Editing an antibody Fv against a DUF3850 protein

We start with an antibody Fv set against a DUF3850 domain-containing protein from Planctomycetota. Its heavy chain, VH, meets a helix and nearby acidic loops, while its light chain, VL, lies over a largely hydrophobic patch on the strands.

Here is the target: MTYEEIFEYVDAEPFRPFRIQMVSGRTFDIRHPENIRVGEHAVVVFEYQSDNDRVFERFKMLGLSLIETIEHIDSPMAQN

And here is the starting design: VH: EVQLVESGGVLVKPGGSLKLSCAASGFTFSKQDMSWVRQTPEKRLEWVATIKHKRNETYYTDDVKGRFTVSRDNARNNLFLQMSHLRSEDTGIYYCSRVNNFGDFEFWGRGTTLTVSS VL: DIQMTQSPTSLSVSVGETVTITCRISENVGINLAWYQQKEGKSPQLLVYAAAVPADGVPSRFSGSGSGTQYSLKINSLQSEDFGNYYCQHHYDGLSTFGGGTKVEIK

Modelled complex:
């Protein structure tokens, strides 16, 4: 996928949650625009500690060429 | 290929006015935030101004508020910096930069030199 | 106001040595910190962003680290093309501030 294609998902107003699917089949759910940074050759996805949201715990660098699909997942937050 | 080419830097007397330009190519200019960053003769880097692609929202460092105006022409892929009431402290190399959504200066032009001197 | 102190102001080193540059910040800025390299006669270039993520094409000898109020840029086994100036930068809510810079020069 290209930078521009991915950036449109991050830059949307209003923001809609989306899922990145890698060619490996692994997925990453982006529920807030601040959880992702898009570069020309990779995206960085930031992972929060689930019981502590004051600092990012980890990040993953995903090569743009390894991203297969992106789709919106703007369902209500899971009901239990 | 991303290219940023600044122009308009000259010698200006204190109190003078000047407009800098930056020609952009190799990307969708209308969808990118853009900034001006200057480098002093002492080699310090100073962020000057940012214009967002959304609603052309603008931000300025305190030293230039009321004196400088950043603007863009998305149809012609140009970024501008209109400067007035220039001071000797404004002397430096002015860089045009493309900014990501976190505020990092990802791409830089070659710069244009402004000298404010009597 | 956020204050940034970059140290050292200059380094004189030989090729093959390991260099560490530090950026201290008066408040916790999380991952909102980047490093830039400027070689003599050139424009600055983004080197590291989000405190620790290398920019495209940056050699593996460059690494960023830190959190909270102290961040570091490390150059393992410095090469001749690595001489120049290095700057940290933080950004917050549309605003940006650079550190004072570090000159890395040949011994």
């Amino acid at each position: 996928m290209t930078y521009e294609e991915i950036f449109e998902y991050v830059d949307a107003e209003p923001f809609r949650p989306f899922r990145i699917q890698m060619v490996s089949g692994r997925t990453f759910d982006i529920r807030h625009p601040e959880n992702i940074r898009v570069g020309e050759h990779a995206v960085v996805v930031f992972e929060y500690q689930s019981d502590n949201d004051r600092v990012f715990e980890r990040f993953k660098m995903l090569g743009l060429s390894l991203i297969e699909t992106i789709e919106h997942i703007d369902s209500p937050m899971a009901q239990n | 290929e991303v290219q940023l080419v600044e122009s308009g830097g000259v010698l200006v007397k204190p109190g003078g006015s000047l407009k800098l330009s930056c020609a952009a190519s190799g990307f969708t200019f209308s969808k990118q935030d853009m900034s001006w960053v200057r480098q002093t003769p002492e080699k310090r880097l100073e962020w000057v101004a940012t214009i967002k692609h959304k609603r052309n929202e603008t931000y300025y460092t305190d030293d230039v508020k009321g004196r400088f105006t950043v603007s863009r022409d998305n149809a012609r892929n140009n970024l501008f910096l209109q400067m007035s009431h220039l001071r000797s402290e404004d002397t430096g190399i002015y860089y045009c930069s493309r900014v990501n959504n976190f505020g990092d200066f990802e791409f830089w032009g070659r710069g244009t030199t402004l000298t404010v001197s009597s | 106001d956020i204050q940034m102190t970059q140290s050292p102001t200059s380094l004189s080193v030989s090729v093959g040595e390991t260099v560490t540059i530090t950026c201290r910040i008066s408040e916790n800025v999380g991952i909102n910190l980047a490093w830039y390299q400027q070689k003599e006669g050139k424009s600055p270039q983004l080197l590291v962003y989000a405190a620790a993520v290398p920019a495209d094409g940056v050699p593996s000898r460059f690494s960023g680290s830190g959190s909270g109020t102290q961040y570091s840029l490390k150059i393992n086994s410095l090469q001749s093309e690595d001489f120049g100036n290095y700057y940290c930068q933080h950004h917050y809510d549309g605003l940006s501030t650079f550190g004072g810079g570090t000159k890395v020069e040949i011994k």

Numbering is sequential along each chain, and binder residues always carry VH or VL. At the centre, CDR-H3 reaches the target strand bearing Ile36, Arg37 and Val38. To one side, CDR-H2 pairs basic side chains with the target's Asp11 and Glu13; to the other, VL covers the target's Val44, Phe46, Phe56 and Phe59.

All the structures and binding changes here are computed predictions, with nothing measured in the lab. Each design is made from the best one so far, the current lead, which at first is the starting design.

We begin with VH Asn101→Arg and VH Glu106→Asp in CDR-H3. The asparagine rests on the target's Phe7 and hydrogen-bonds to its Ile36 backbone, while the glutamate only grazes its Val38 and Gly39. The pair is predicted to be harmful, and we drop it. The complex cannot be placed reliably, so contacts offer no explanation.

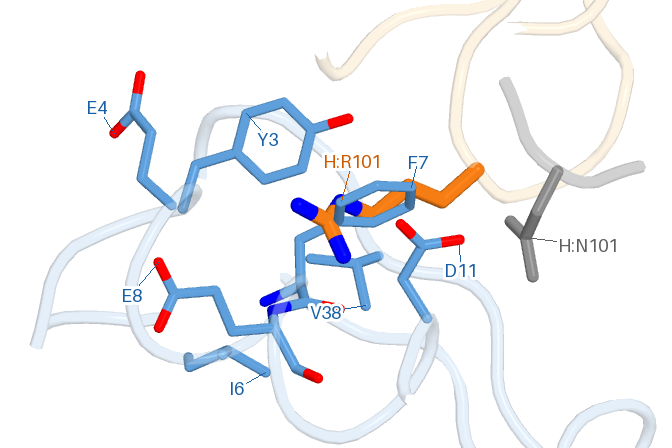
VH Asn101→Arg is overlaid on the lead's pose, with the old side chain gray, the new one orange, and target residues including Phe7 and Val38 blue. In every panel, a dashed line is a polar contact in that particular model; the text goes by what most predictions agree on, which may be fewer bonds.

Next come VH His53→Leu and VL Asp56→Val. The histidine, in CDR-H2, touches the target's Phe7 and hydrogen-bonds to its Asp11; the aspartate, in CDR-L2, bonds to the backbone of the target's His41. These edits are predicted to be harmful too. The new pose is uncertain, but neither replacement side chain can hydrogen-bond, which may be the cost.

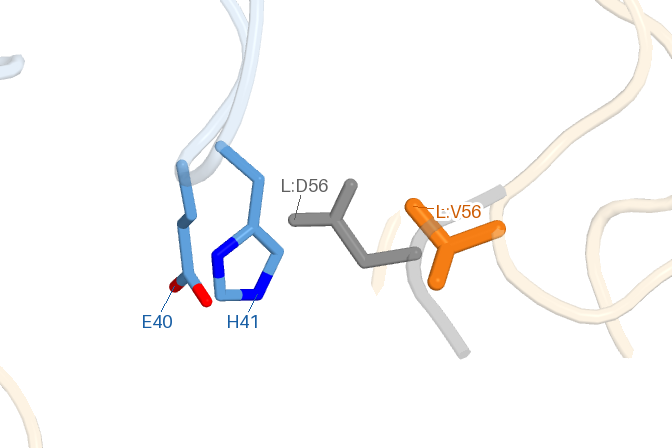
VL Asp56→Val is shown with the target's Glu40 and His41.

Back in CDR-H3, we have VH Phe102→Tyr and VH Phe107→Lys. The first ring lies against the target's Ile36, Arg37 and Phe46, the second against its Glu40. The prediction is that this is harmless but no gain, so the current lead stays. Without a dependable pose, we cannot say how the replacements fit.

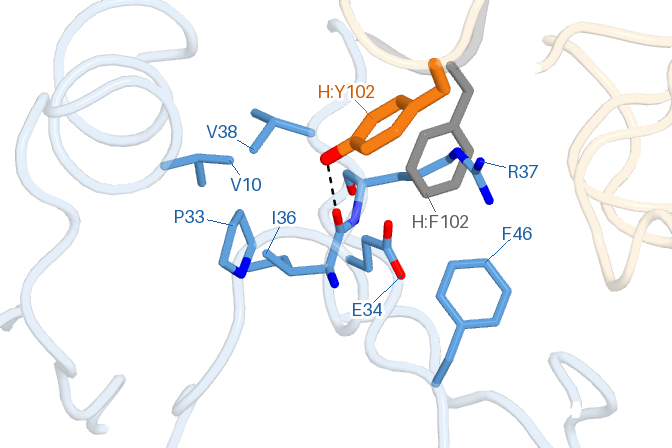
VH Phe102→Tyr appears among the target's Ile36, Arg37 and Phe46.

Now take VH Arg55→Gly with VH Asn101→Arg. The CDR-H2 arginine forms a salt bridge with the target's Glu13, and the asparagine holds the central strand. This combination is predicted to be harmful. No clear pose emerges, though glycine necessarily gives up the salt bridge, and either edit could be responsible.

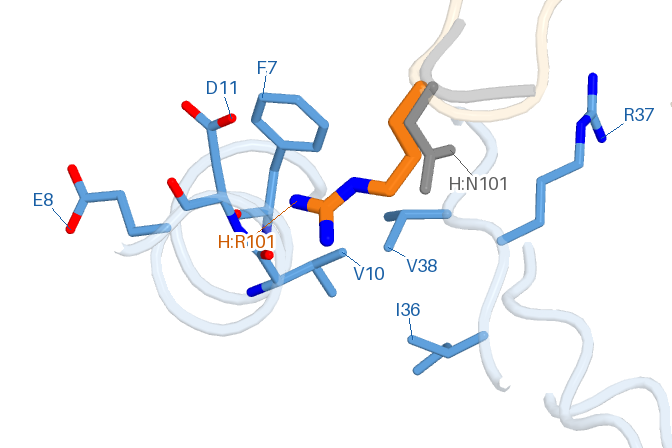
VH Asn101→Arg is superimposed on the lead's pose near the target's Phe7, Ile36 and Arg37.

Another design joins VH Gln32→Ile to VH Asn101→Arg. The CDR-H1 glutamine hydrogen-bonds to the target's Tyr3, and the asparagine sits by its Phe7 and Ile36. Again the edits are predicted to be harmful, and the pose is unresolved. The arginine is common to three losses, suggesting that it is too long or unsuitably charged here, although it is never tested alone.

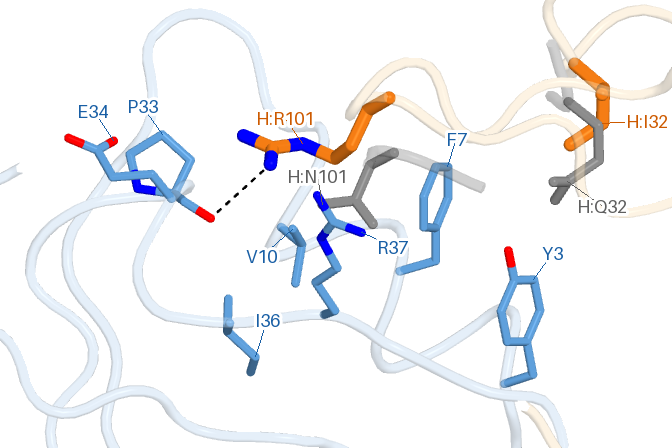
VH Gln32→Ile and VH Asn101→Arg are drawn with the target's Tyr3, Phe7 and Ile36.

Over in CDR-L1, VL Ile31→Val shortens a side chain that leans on the target's Phe46 and Phe56. It is predicted to be harmless, and the current lead stands. Valine still reaches both rings, probably explaining the tolerance, even though some VH contacts with acidic target residues disappear.

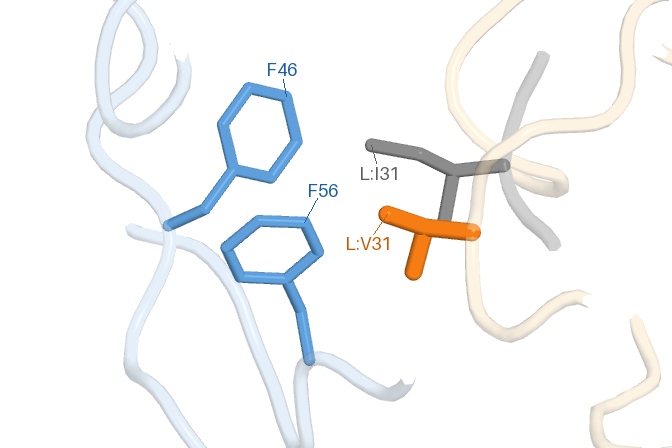
VL Ile31→Val is shown beside the target's Phe46 and Phe56.

What about VH Asn101→Gln, lengthening the amide that meets the target's Phe7 and Ile36? It comes out as neutral in the prediction and is not kept. Glutamine still touches Phe7, reaches Arg37 and moves its hydrogen bond to the Val38 backbone. Losses elsewhere, including the salt bridge from VH Asp104 to the target's Arg37, may offset that reach.

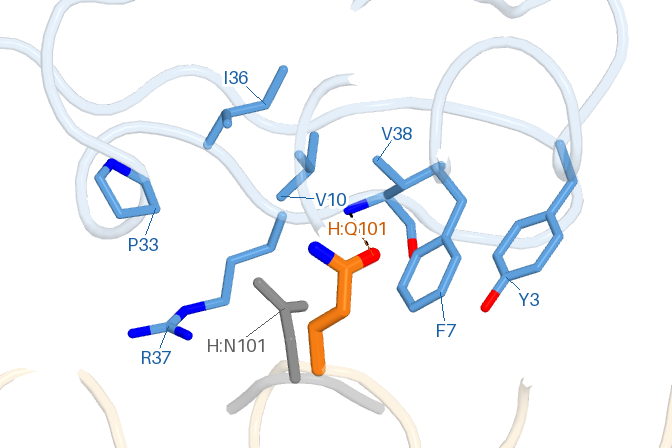
VH Asn101→Gln appears with the target's Phe7, Ile36, Arg37 and Val38.

In the same loop we try VH Asn100→Glu and VH Asp104→Ala. The asparagine only brushes the target's Arg37, whereas the aspartate pairs with its charge. Together the edits are predicted to be harmful. There is no trustworthy pose, but removing that salt bridge is a plausible cause.

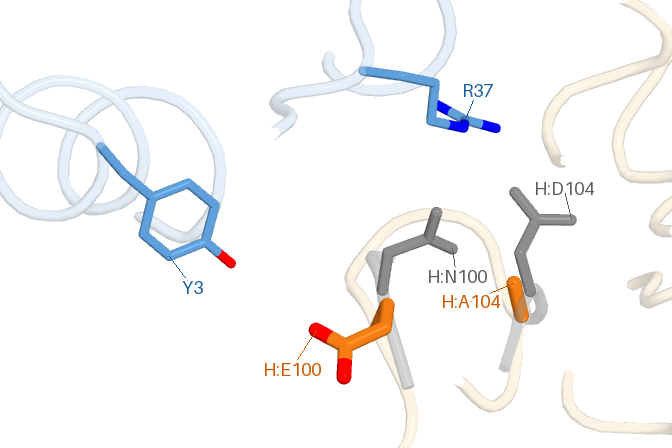
VH Asn100→Glu and VH Asp104→Ala are drawn with the target's Tyr3 and Arg37.

Then we combine VH Asn101→Gln with VH Phe102→Leu. Between them, the old residues touch the target's Phe7, Ile36, Arg37 and Phe46. The result is predicted to be harmless, without displacing the current lead. Both lose Ile36, but glutamine keeps Phe7 and leucine keeps Arg37 and Phe46, which may be enough.

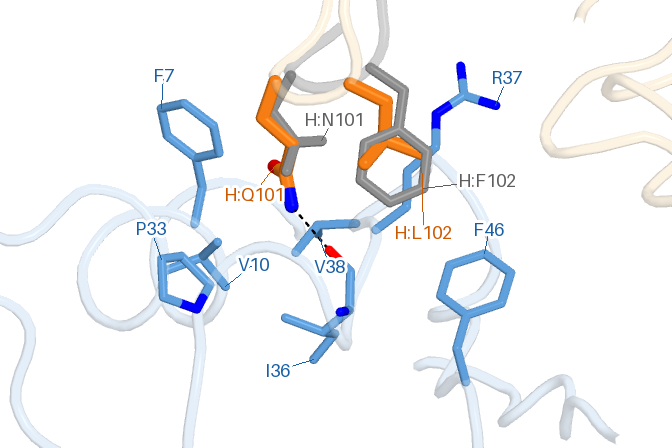
VH Asn101→Gln and VH Phe102→Leu are shown near the target's Phe7, Arg37 and Phe46.

We return to CDR-H2 for VH Lys54→Tyr and VH Arg55→Ser. The lysine forms salt bridges with the target's Asp11 and Glu13, and the arginine adds another to Glu13. This design is predicted to be harmful. Its pose remains uncertain, but stripping both positive charges from beside an acidic patch is the likely reason.

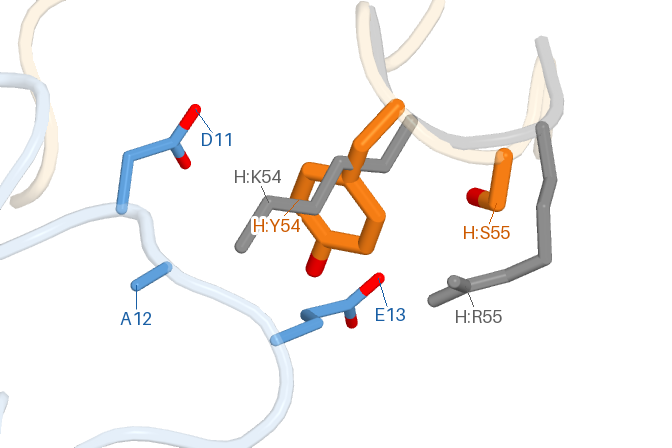
VH Lys54→Tyr and VH Arg55→Ser are overlaid on the lead's pose beside the target's Asp11, Ala12 and Glu13.

VH Phe102→Asp and VL Tyr49→Asn replace two aromatics. The phenylalanine covers the target's Ile36, Arg37 and Phe46, and the framework tyrosine its Arg37 and Val44. Predicted binding is essentially unchanged, and neither edit is kept. Both new residues contact only Arg37, the asparagine with a hydrogen bond. VH Asn101 gains a bond to the target's Val38 backbone, while VH Asp104 loses its salt bridge. New polar contacts perhaps balance the losses.

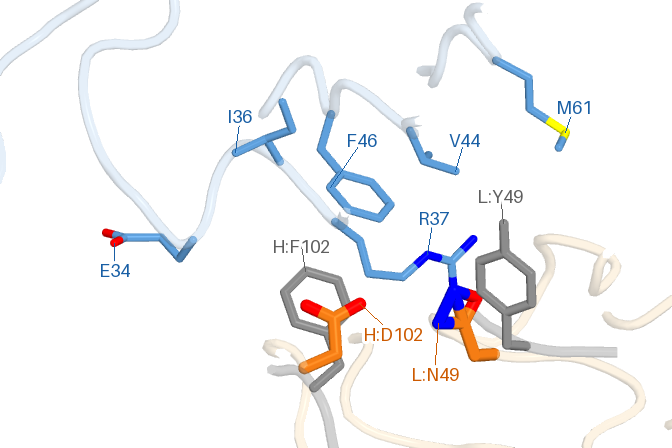
VH Phe102→Asp and VL Tyr49→Asn appear with the target's Ile36, Arg37, Val44 and Phe46.

Next is VL Asn32→Tyr, at a CDR-L1 position with no consistent target contact. It is predicted to be very helpful, and this design becomes the current lead. The tyrosine itself only skims the target's Glu34, which hardly explains so large a gain. But VH Asn100 now hydrogen-bonds to the target's Arg37, and both it and VH Asn101 bond to the Val38 backbone. The ring may therefore act indirectly, settling CDR-H3 against the strand.

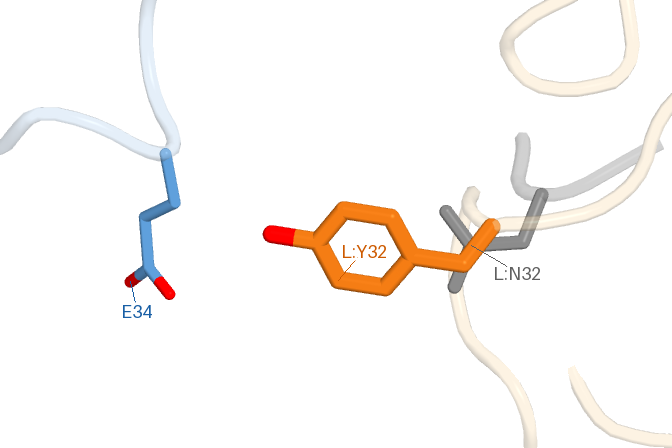
VL Asn32→Tyr is shown with the target's Glu34.

On that background we make VH Asn100→Glu and VH Asn101→Gln. Between them, these asparagines bond to the target's Arg37 and the backbone of its Ile36 and Val38. The pair is predicted to be helpful, and we carry both forward. Glutamate stays against Arg37 without the hydrogen bonds, while glutamine keeps both backbone bonds and adds contact with Phe7 and Arg37. VL Tyr32 now bonds to the target's Glu34, although VL loses some hydrophobic contact. Both edits appeared earlier without a gain, so their value may depend on each other or on the tyrosine.

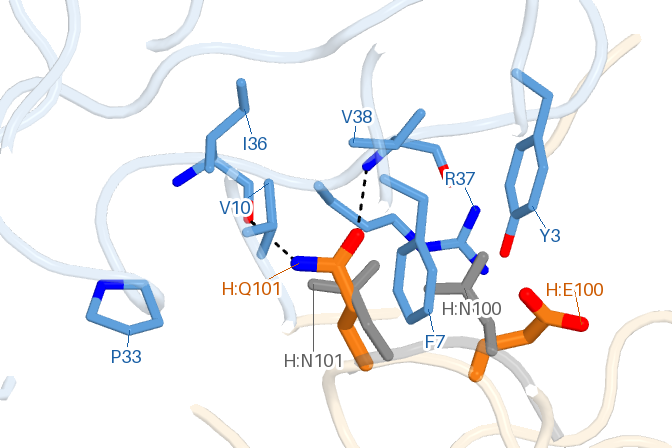
VH Asn100→Glu and VH Asn101→Gln are drawn with the target's Phe7, Ile36, Arg37 and Val38.

Now consider VH Lys31→Gln and VL Val53→Ile. The CDR-H1 lysine pairs with the target's Glu8, and the CDR-L2 valine nestles among its Val44, Phe46 and Phe59. These edits are predicted to be harmful, and we leave them behind. The salt bridge becomes a hydrogen bond, and isoleucine trades Val44 for Phe56. The larger side chain may fit less well, but we cannot separate the two effects.

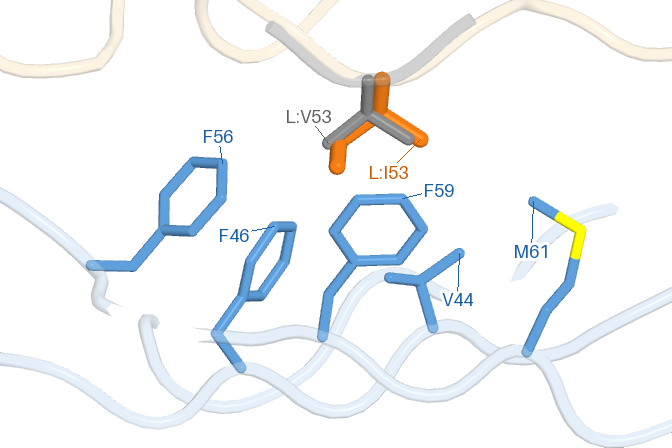
VL Val53→Ile appears among the target's Val44, Phe46, Phe56 and Phe59.

We also pair VH Lys31→Thr with VH Phe107→Tyr, changing the lysine that meets the target's Glu8 and the ring beside its Glu40. This is predicted to be helpful, and both edits join the current lead. Threonine gives up the salt bridge and only grazes the target's Phe7 and Asp11, while tyrosine stays against Glu40. These contacts do not explain the gain, though they suggest that the Glu8 salt bridge is dispensable.

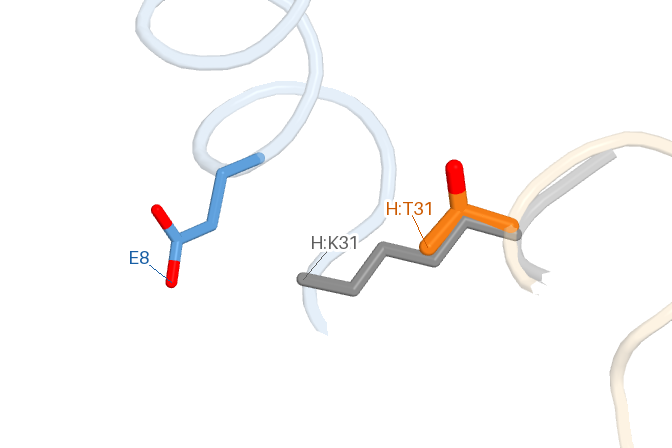
VH Lys31→Thr is shown with the target's Glu8.

That design is the best overall, with a confidently modelled interface and far better predicted binding than the start. It carries VL Asn32→Tyr, VH Asn100→Glu, VH Asn101→Gln, VH Lys31→Thr and VH Phe107→Tyr.

Here is its sequence: VH: EVQLVESGGVLVKPGGSLKLSCAASGFTFSTQDMSWVRQTPEKRLEWVATIKHKRNETYYTDDVKGRFTVSRDNARNNLFLQMSHLRSEDTGIYYCSRVEQFGDFEYWGRGTTLTVSS VL: DIQMTQSPTSLSVSVGETVTITCRISENVGIYLAWYQQKEGKSPQLLVYAAAVPADGVPSRFSGSGSGTQYSLKINSLQSEDFGNYYCQHHYDGLSTFGGGTKVEIK

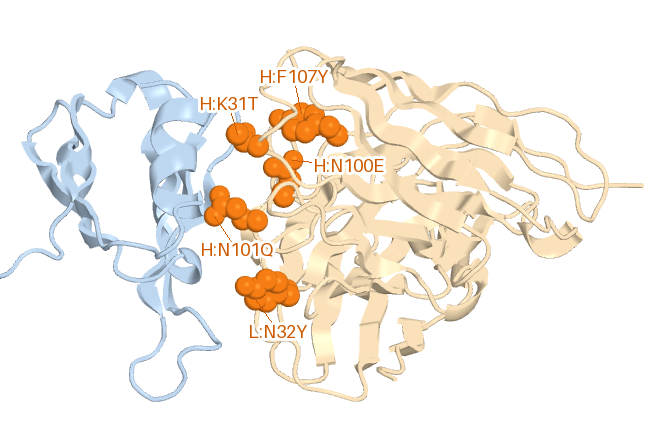
The whole final complex is shown with the target pale blue, the binder pale orange, and side chains that differ from the start as orange spheres.

So what does this target want? The predictions most clearly favor tyrosine at VL position 32, beside the target's Glu34. At the centre, they favor an amide at VH position 101 bonding to the backbone of the target's Ile36 and Val38, with acidic side chains around its Arg37: VH Glu100 lies against it, while VH Asp104 and VH Glu106 form salt bridges. On the flanks, they favor the positive charges of VH Lys54 and VH Arg55 facing the target's Asp11 and Glu13, and compact hydrophobic residues such as VL Val53 over the patch around its Phe46. VH position 102 appears tolerant, despite its many contacts.

The predictions argue against arginine at VH position 101, removing the CDR-H2 charges or VH Asp104, and putting hydrophobic side chains in place of VH Gln32, VH His53 or VL Asp56. Each of those warnings rests on paired edits, so the blame at any single position remains an inference.